# Reviewing a minibinder against a Brassicaceae NYN domain

A tyrosine marks one end of the site on this target, an NYN domain-containing protein from Brassicaceae, whose sequence here may be just one domain of the full protein. Beyond the tyrosine lies a helical surface of aliphatic side chains bordered by acidic residues and lysines. The binder is a minibinder of 75 residues. All structures and effects on binding described here are computed, and none is a laboratory measurement.

Target sequence: MSAFPGDYAAAETGIFWDIEDCKIDVDLNASQVLQNIKLTISRAGHHGTVSIRAYGDMTGHEFPSEGIKLNHFPAGERYARHSKMLEDIIAWSAEHPQPSNLMLIMKDTSPDFIEVVQLLKSKKNYMFHIVQPGSGFGRA

Starting design: MARKKRTEPLTPQEIRLAFAVFALYADVKGLPGRADVVEIAYPGDGAVVFKLKDGSRVIVRFVDERITTTLEPAQ

In the starting model, the binder's first helix runs along the site, from Gln13 and Glu14 near target Ser83 and Tyr79 to Asp27 and Val28 near target Lys123. Binder residues 65 to 67, in a loop and the fourth strand, meet target Tyr79, Pro111 and Asp112. Each trial makes a substitution in the parent, meaning the best design so far, and is compared with it.

## Trial 1: L24S

With L24S, the binder is predicted to bind far more weakly than the parent. Leu24, on the binder's first helix, rests against target Ile90, Leu119 and Leu120, whereas the serine variant cannot be placed on the target with confidence. Serine is small and polar, so it probably leaves this hydrophobic patch uncovered. The parent is retained.

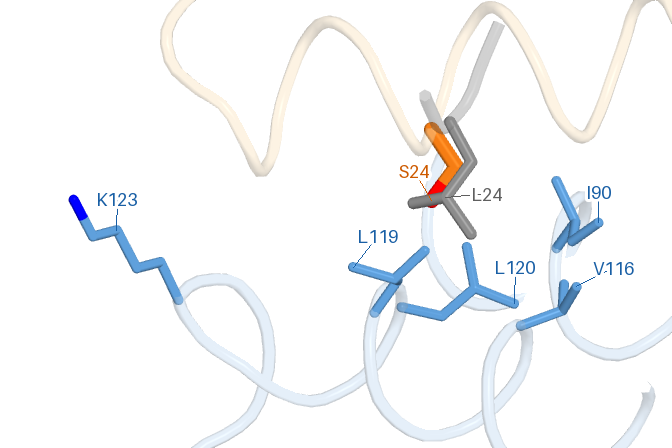
L24S near target Ile90, Leu119 and Leu120, with the old side chain in gray, the new one in orange and target residues in blue. Dashes in these pictures mark polar contacts in a single prediction; a bond that most other predictions lack is treated as absent in the text.

## Trial 2: V28W

The predicted outcome for V28W, relative to the parent, is a large loss. Binder Val28 sits one helical turn beyond Leu24 and lies against target Leu119 and Lys123. With tryptophan, no reliable bound arrangement emerges. The indole ring is hydrophobic too, but it may be too bulky for the space that valine occupies. Valine stays.

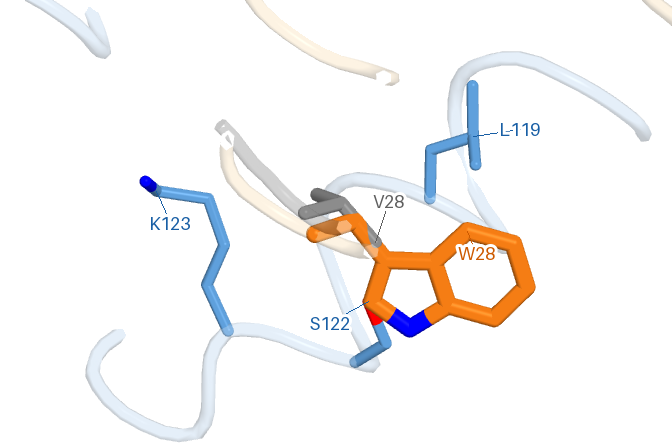
V28W with target Leu119, Ser122 and Lys123.

## Trial 3: L24D

The bottom line on L24D is much poorer predicted binding. The leucine's contacts with target Ile90, Leu119 and Leu120 give way to an uncertain binding geometry. Aspartate branches at the same carbon as leucine, but its carboxylate would have to shed water to sit among these nonpolar side chains, which is likely to be costly. The substitution is dropped.

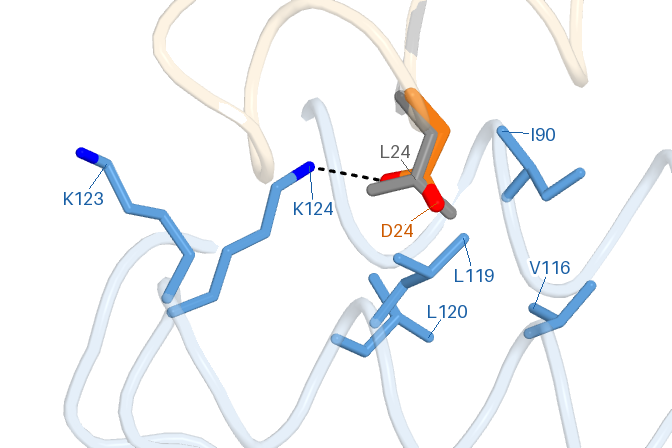
L24D among target Ile90, Val116, Leu119 and Leu120.

## Trial 4: E65R

With E65R, the binder is expected to bind more strongly than the parent. This binder loop residue lies against target Tyr79 both as glutamate and as arginine. Elsewhere, binder Ile67 loses its packing against target Asp112. Arginine can lay its flat guanidinium group on an aromatic ring, but no new partner appears, and the contacts do not explain the gain. E65R is carried forward in the new parent.

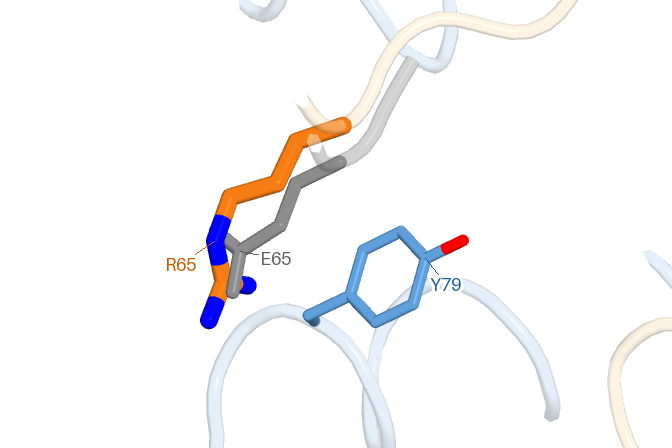
E65R beside target Tyr79.

## Trial 5: V21I

The computed binding outcome for V21I, against the updated parent, is a wash. Val21, in the binder's first helix, only grazes target Ile90 and Val116, while isoleucine makes proper contact with Val116. The added carbon suits these nonpolar surroundings, yet the closer fit apparently contributes too little to matter. The parent keeps its valine.

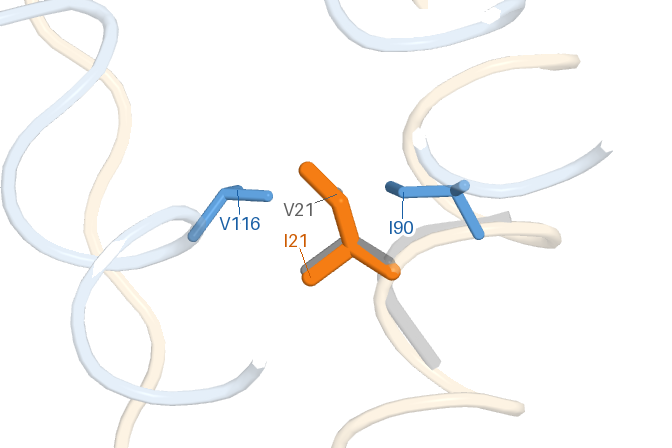
V21I near target Ile90 and Val116.

## Trial 6: K53R

For K53R, the bottom line is that predicted binding is essentially unaffected. Position 53 is in a binder loop, and neither lysine nor arginine has a persistent contact with the target. Exchanging one long, positive side chain for another away from the interface plausibly changes little. The parent stands.

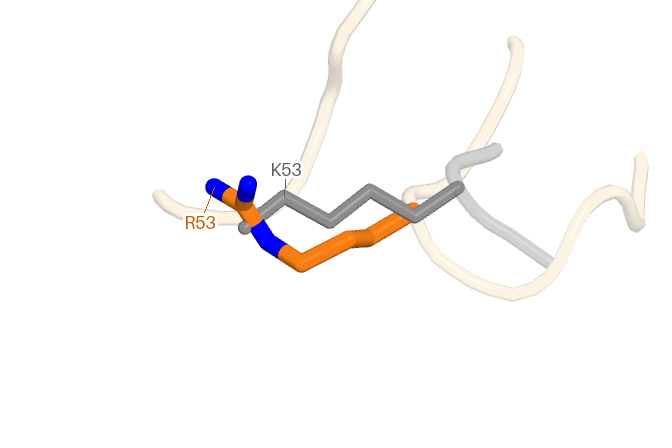
K53R, with no target residue close enough to be drawn.

## Trial 7: R65G

The R65G binder is predicted to bind much more weakly than the parent. Binder Arg65 lies against target Tyr79, whereas glycine loses that contact and merely brushes target Pro111 and Asp112. Glutamate also reaches the tyrosine, which suggests that this position needs a side chain long enough to cover the ring. Glycine may additionally loosen the loop. Arginine is kept.

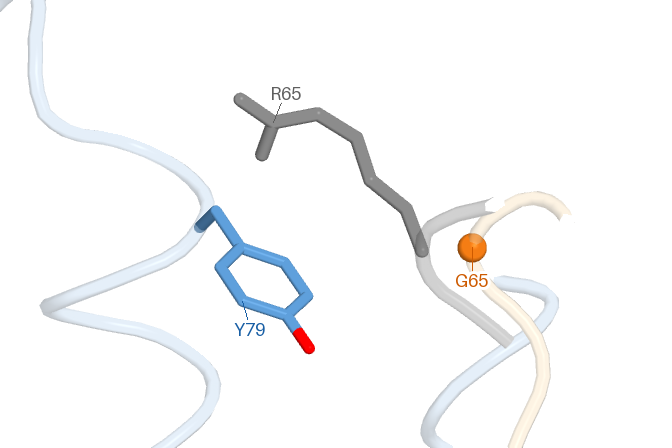
R65G with target Tyr79.

## Trial 8: V28D

Set against the parent, the modelled binding outcome for V28D is a heavy loss. Binder Val28 touches target Leu119 and Lys123, and the aspartate variant has no dependable docked position. A carboxylate might pair with the lysine, but it is a poor neighbour for the leucine. Together with V28W, this suggests that the spot favors a side chain that is both compact and nonpolar. The parent is unchanged.

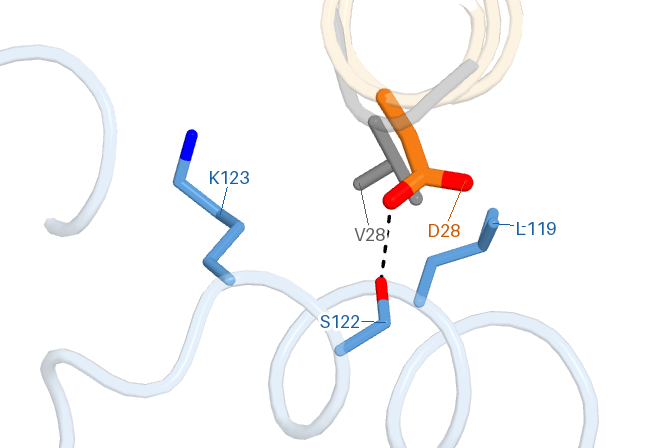
V28D near target Leu119 and Lys123.

## Trial 9: L24M

L24M comes down to far poorer predicted binding. Binder Leu24 fits against target Ile90, Leu119 and Leu120, but with methionine the placement of the binder becomes doubtful. Methionine is nonpolar and similar in volume, so hydrophobicity alone seems insufficient here. Its flexible, unbranched chain may fail to reproduce the shape of leucine, though an uncertain structure cannot confirm that. Leucine remains.

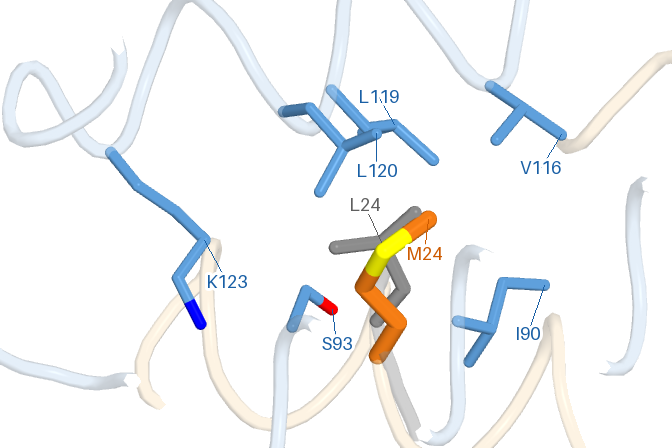
L24M among target Ile90, Val116, Leu119 and Leu120.

## Trial 10: Q13W

With Q13W, the binder is computed to bind more weakly than the parent. In the current parent, Gln13 of the first helix hydrogen-bonds to the backbone of target Ala80 and rests on Ser83. Tryptophan makes only glancing contact with either, and binder Arg66 also comes away from target Pro111. The rigid ring probably cannot settle into this partly polar spot as the slender amide does. Glutamine stays.

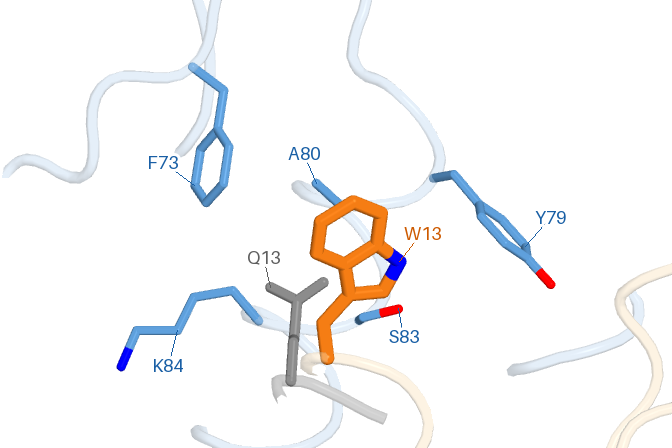
Q13W near target Ala80, Ser83 and Lys84.

## Trial 11: Q13K

The expected binding outcome for Q13K, compared with the parent, is a large loss. The glutamine's hydrogen bond to target Ala80 and its contact with Ser83 both disappear, leaving the binder's lysine just skimming target Phe73. Lysine has ample length, but its ammonium tip seems to find no partner to replace those interactions. The substitution is not kept.

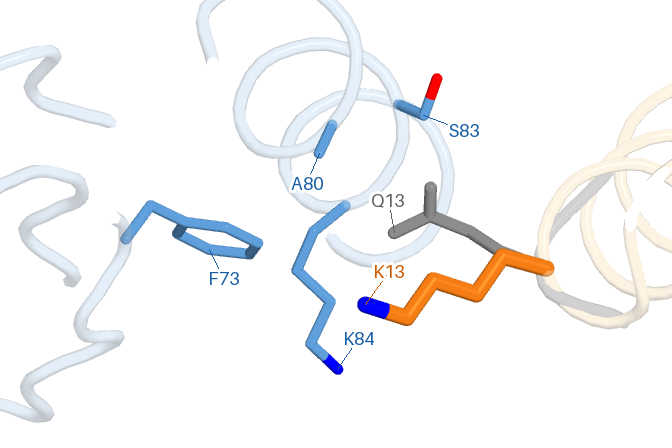
Q13K with target Phe73, Ala80 and Ser83.

## Trial 12: D27P

The bottom line on D27P is sharply poorer predicted binding. Binder Asp27 forms a salt bridge with target Lys123, while proline has no lasting target contact. Neighbouring binder Val28 also loses its hold on target Leu119. Proline lacks the backbone NH that a helix uses for hydrogen bonding, so it probably distorts this end of the helix as well as removing the charge pair. The parent is retained.

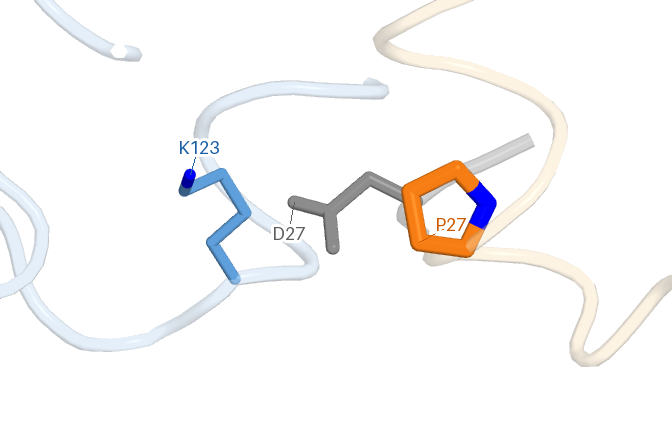
D27P beside target Lys123.

## Trial 13: D27V

The D27V binder is predicted to bind more weakly than the parent. The salt bridge to target Lys123 again disappears, and valine forms no stable contact in its place. This time binder Val28 stays on target Leu119, and the penalty is smaller than with proline. The comparison suggests that the acidic side chain is useful in itself, with proline adding a separate backbone cost. Aspartate is kept.

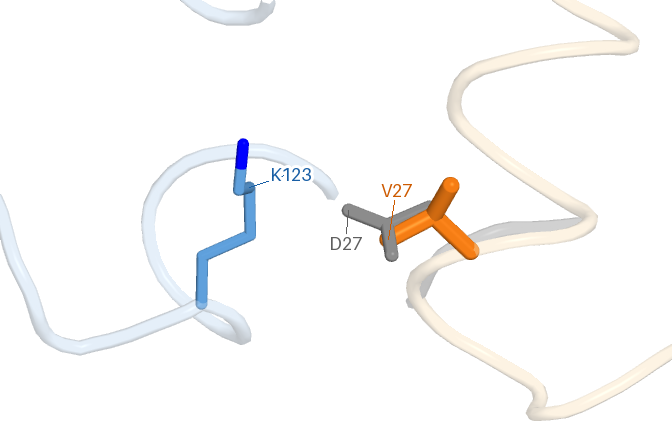
D27V beside target Lys123.

## Trial 14: Y25K

For Y25K, the predicted binding outcome relative to the parent is a gain. Tyr25, on the binder's first helix, lies against target Leu119. Lysine keeps that contact and adds a salt bridge to target Glu115. Its methylene chain and charged tip suit a spot where a hydrophobic residue adjoins an acidic one.

Other contacts shift as well. Binder Gln13 gains packing against target Lys84 and a hydrogen bond to Glu87. Binder Leu24 trades target Leu119 and Leu120 for Val116, and binder Asp27 loses its salt bridge with target Lys123. The new charge pair is a plausible source of the gain, but the wider adjustment may share in it. Y25K joins E65R in the new parent.

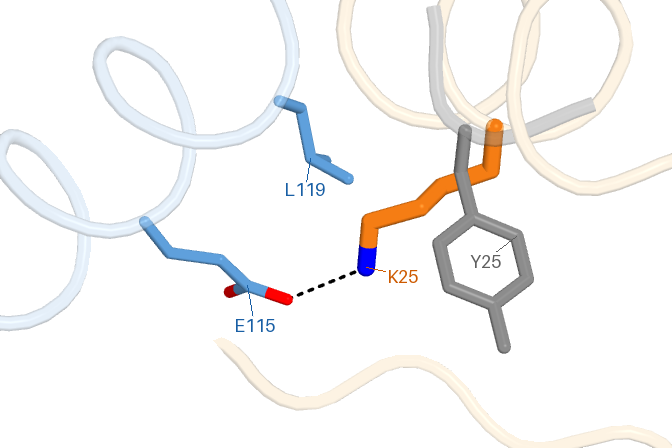
Y25K with target Glu115 and Leu119.

## Trial 15: R16Q

On R16Q, the bottom line is much poorer modelled binding. Arg16, in the binder's first helix, lies along target Glu87 and forms a salt bridge with it. The shorter, neutral glutamine hardly reaches that residue. Binder Gln13 also loses its contact with target Lys84 and its hydrogen bond to Glu87, so the arginine probably steadies the surrounding polar network. Arginine stays.

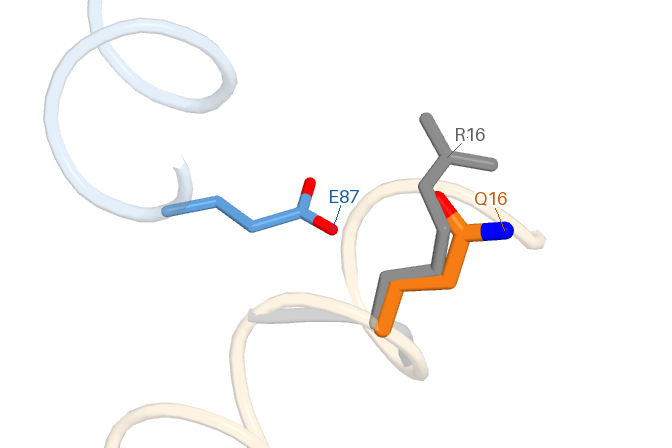
R16Q beside target Glu87.

## Trial 16: Q13R

With Q13R, the binder is expected to bind about as strongly as the parent. Binder Gln13 now touches target Ser83 and Lys84 and hydrogen-bonds to Glu87. Arginine gives up the hydrogen bond but spreads across Phe73, Ala80, Ser83 and Lys84, and the broader contact may compensate. Positive charge alone is therefore an unlikely explanation for the Q13K result, although that trial has a different parent. Glutamine is retained.

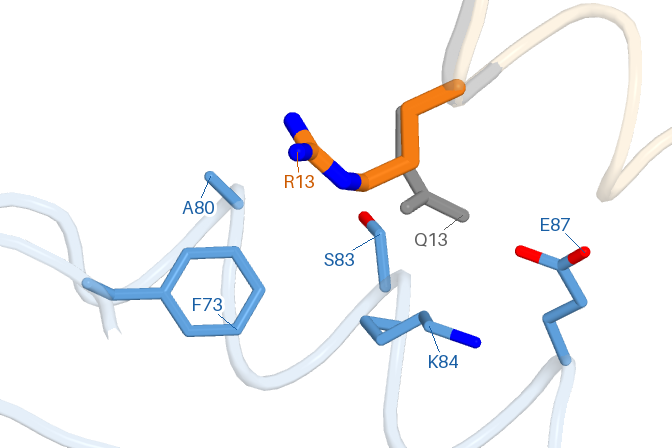
Q13R among target Phe73, Ala80, Ser83, Lys84 and Glu87.

## Trial 17: L24I

Compared with the parent, the computed binding outcome for L24I is a steep loss. Binder Leu24 contacts target Ile90 and Val116, whereas isoleucine contacts Ile90 and Leu120. Binder Gln13 loses its hydrogen bond to target Glu87. Target Lys124, which in this parent pairs with binder Asp27 and touches Val28, loses both interactions. Moving the branch closer to the backbone seems to unseat the helix at both ends, again suggesting that leucine's exact shape matters. The parent stands.

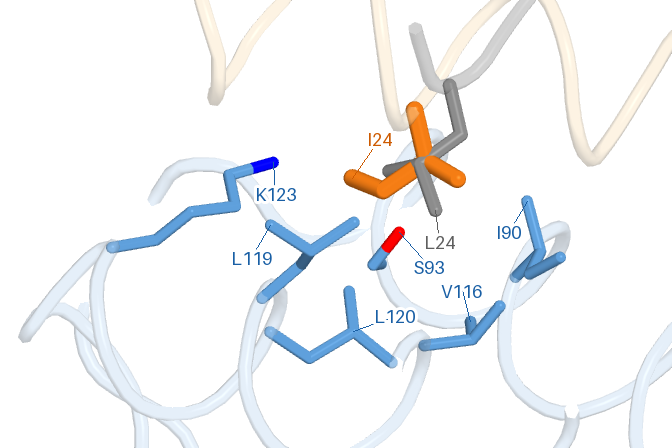
L24I among target Ile90, Val116 and Leu120.

## Trial 18: R65E

R65E comes down to little or no change in predicted binding. Arginine and glutamate at this binder loop position both rest on target Tyr79. The substitution reverses trial 4, yet arginine's earlier advantage does not show with Lys25 present, and the contacts offer no reason why. Given the glycine result, covering the tyrosine appears more important than the sign of the charge. The parent keeps Arg65.

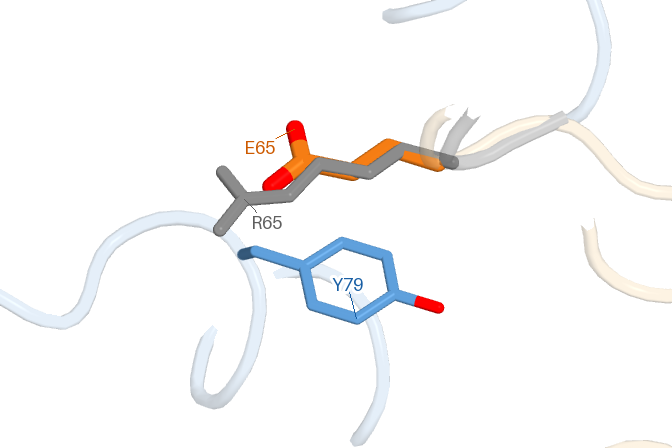
R65E beside target Tyr79.

## Trial 19: I67K

The I67K binder is predicted to bind far more weakly than the parent. In this parent, Ile67 on the fourth strand both touches target Asp112 and hydrogen-bonds to it through the backbone. Lysine has no sustained target contact, despite being opposite in charge to the aspartate. Binder Lys25 and Lys29 leave target Leu119, and binder Gln13 shifts from target Glu87 to Ala80. The β-branched isoleucine favors strands and probably holds the backbone in position, so replacing it may tilt the whole binder. The substitution is dropped.

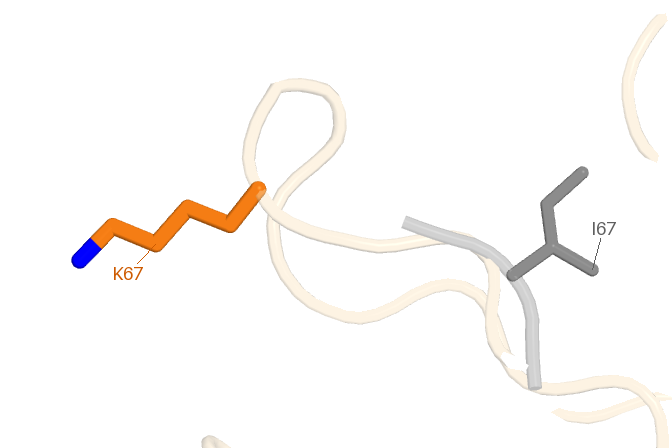
I67K, with the old binder laid onto the new pose and no target residue close enough to be drawn.

## The best design

The best design carries Y25K/E65R. It is predicted to bind far more strongly than the starting design, and its interface is modelled with confidence.

Final sequence: MARKKRTEPLTPQEIRLAFAVFALKADVKGLPGRADVVEIAYPGDGAVVFKLKDGSRVIVRFVDRRITTTLEPAQ

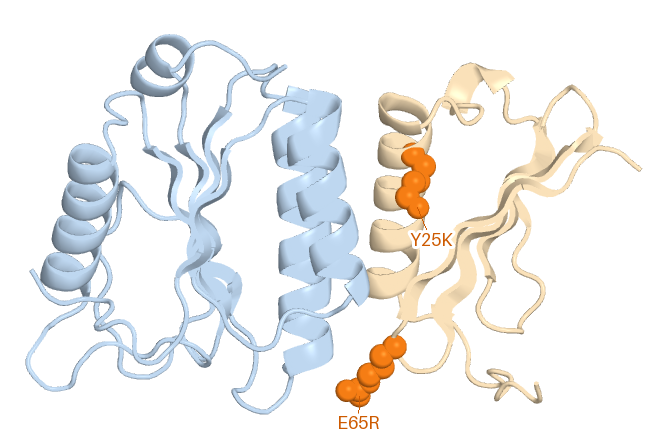
The whole final complex, with the target in pale blue, the binder in pale orange and the side chains that differ from the start as orange spheres.

## What this target wants from a binder

The predictions favor a helix with closely fitted nonpolar side chains over target Ile90, Val116 and Leu119. Binder position 24 wants leucine, since even methionine and isoleucine bring large predicted losses. Position 28 favors compact valine over a bulky ring or an acid.

Around that core, the models favor complementary charges: binder Arg16 against target Glu87, binder Lys25 against target Glu115 and Leu119, and binder Asp27 against target Lys123 or Lys124. Position 13 accepts glutamine or arginine near target Ser83 and Lys84. Binder Glu14, Leu17 and Ala20 also contact the target, but their preferences are untested.

Beyond the helix, the predictions favor a long side chain at binder position 65 to cover target Tyr79, and isoleucine at 67, with its backbone hydrogen bond to target Asp112. They weigh against tryptophan or lysine at 13, glutamine at 16, proline or valine at 27, glycine at 65 and lysine at 67. A nearby opposite charge is not enough to justify a substitution that gives up a well-fitted nonpolar side chain.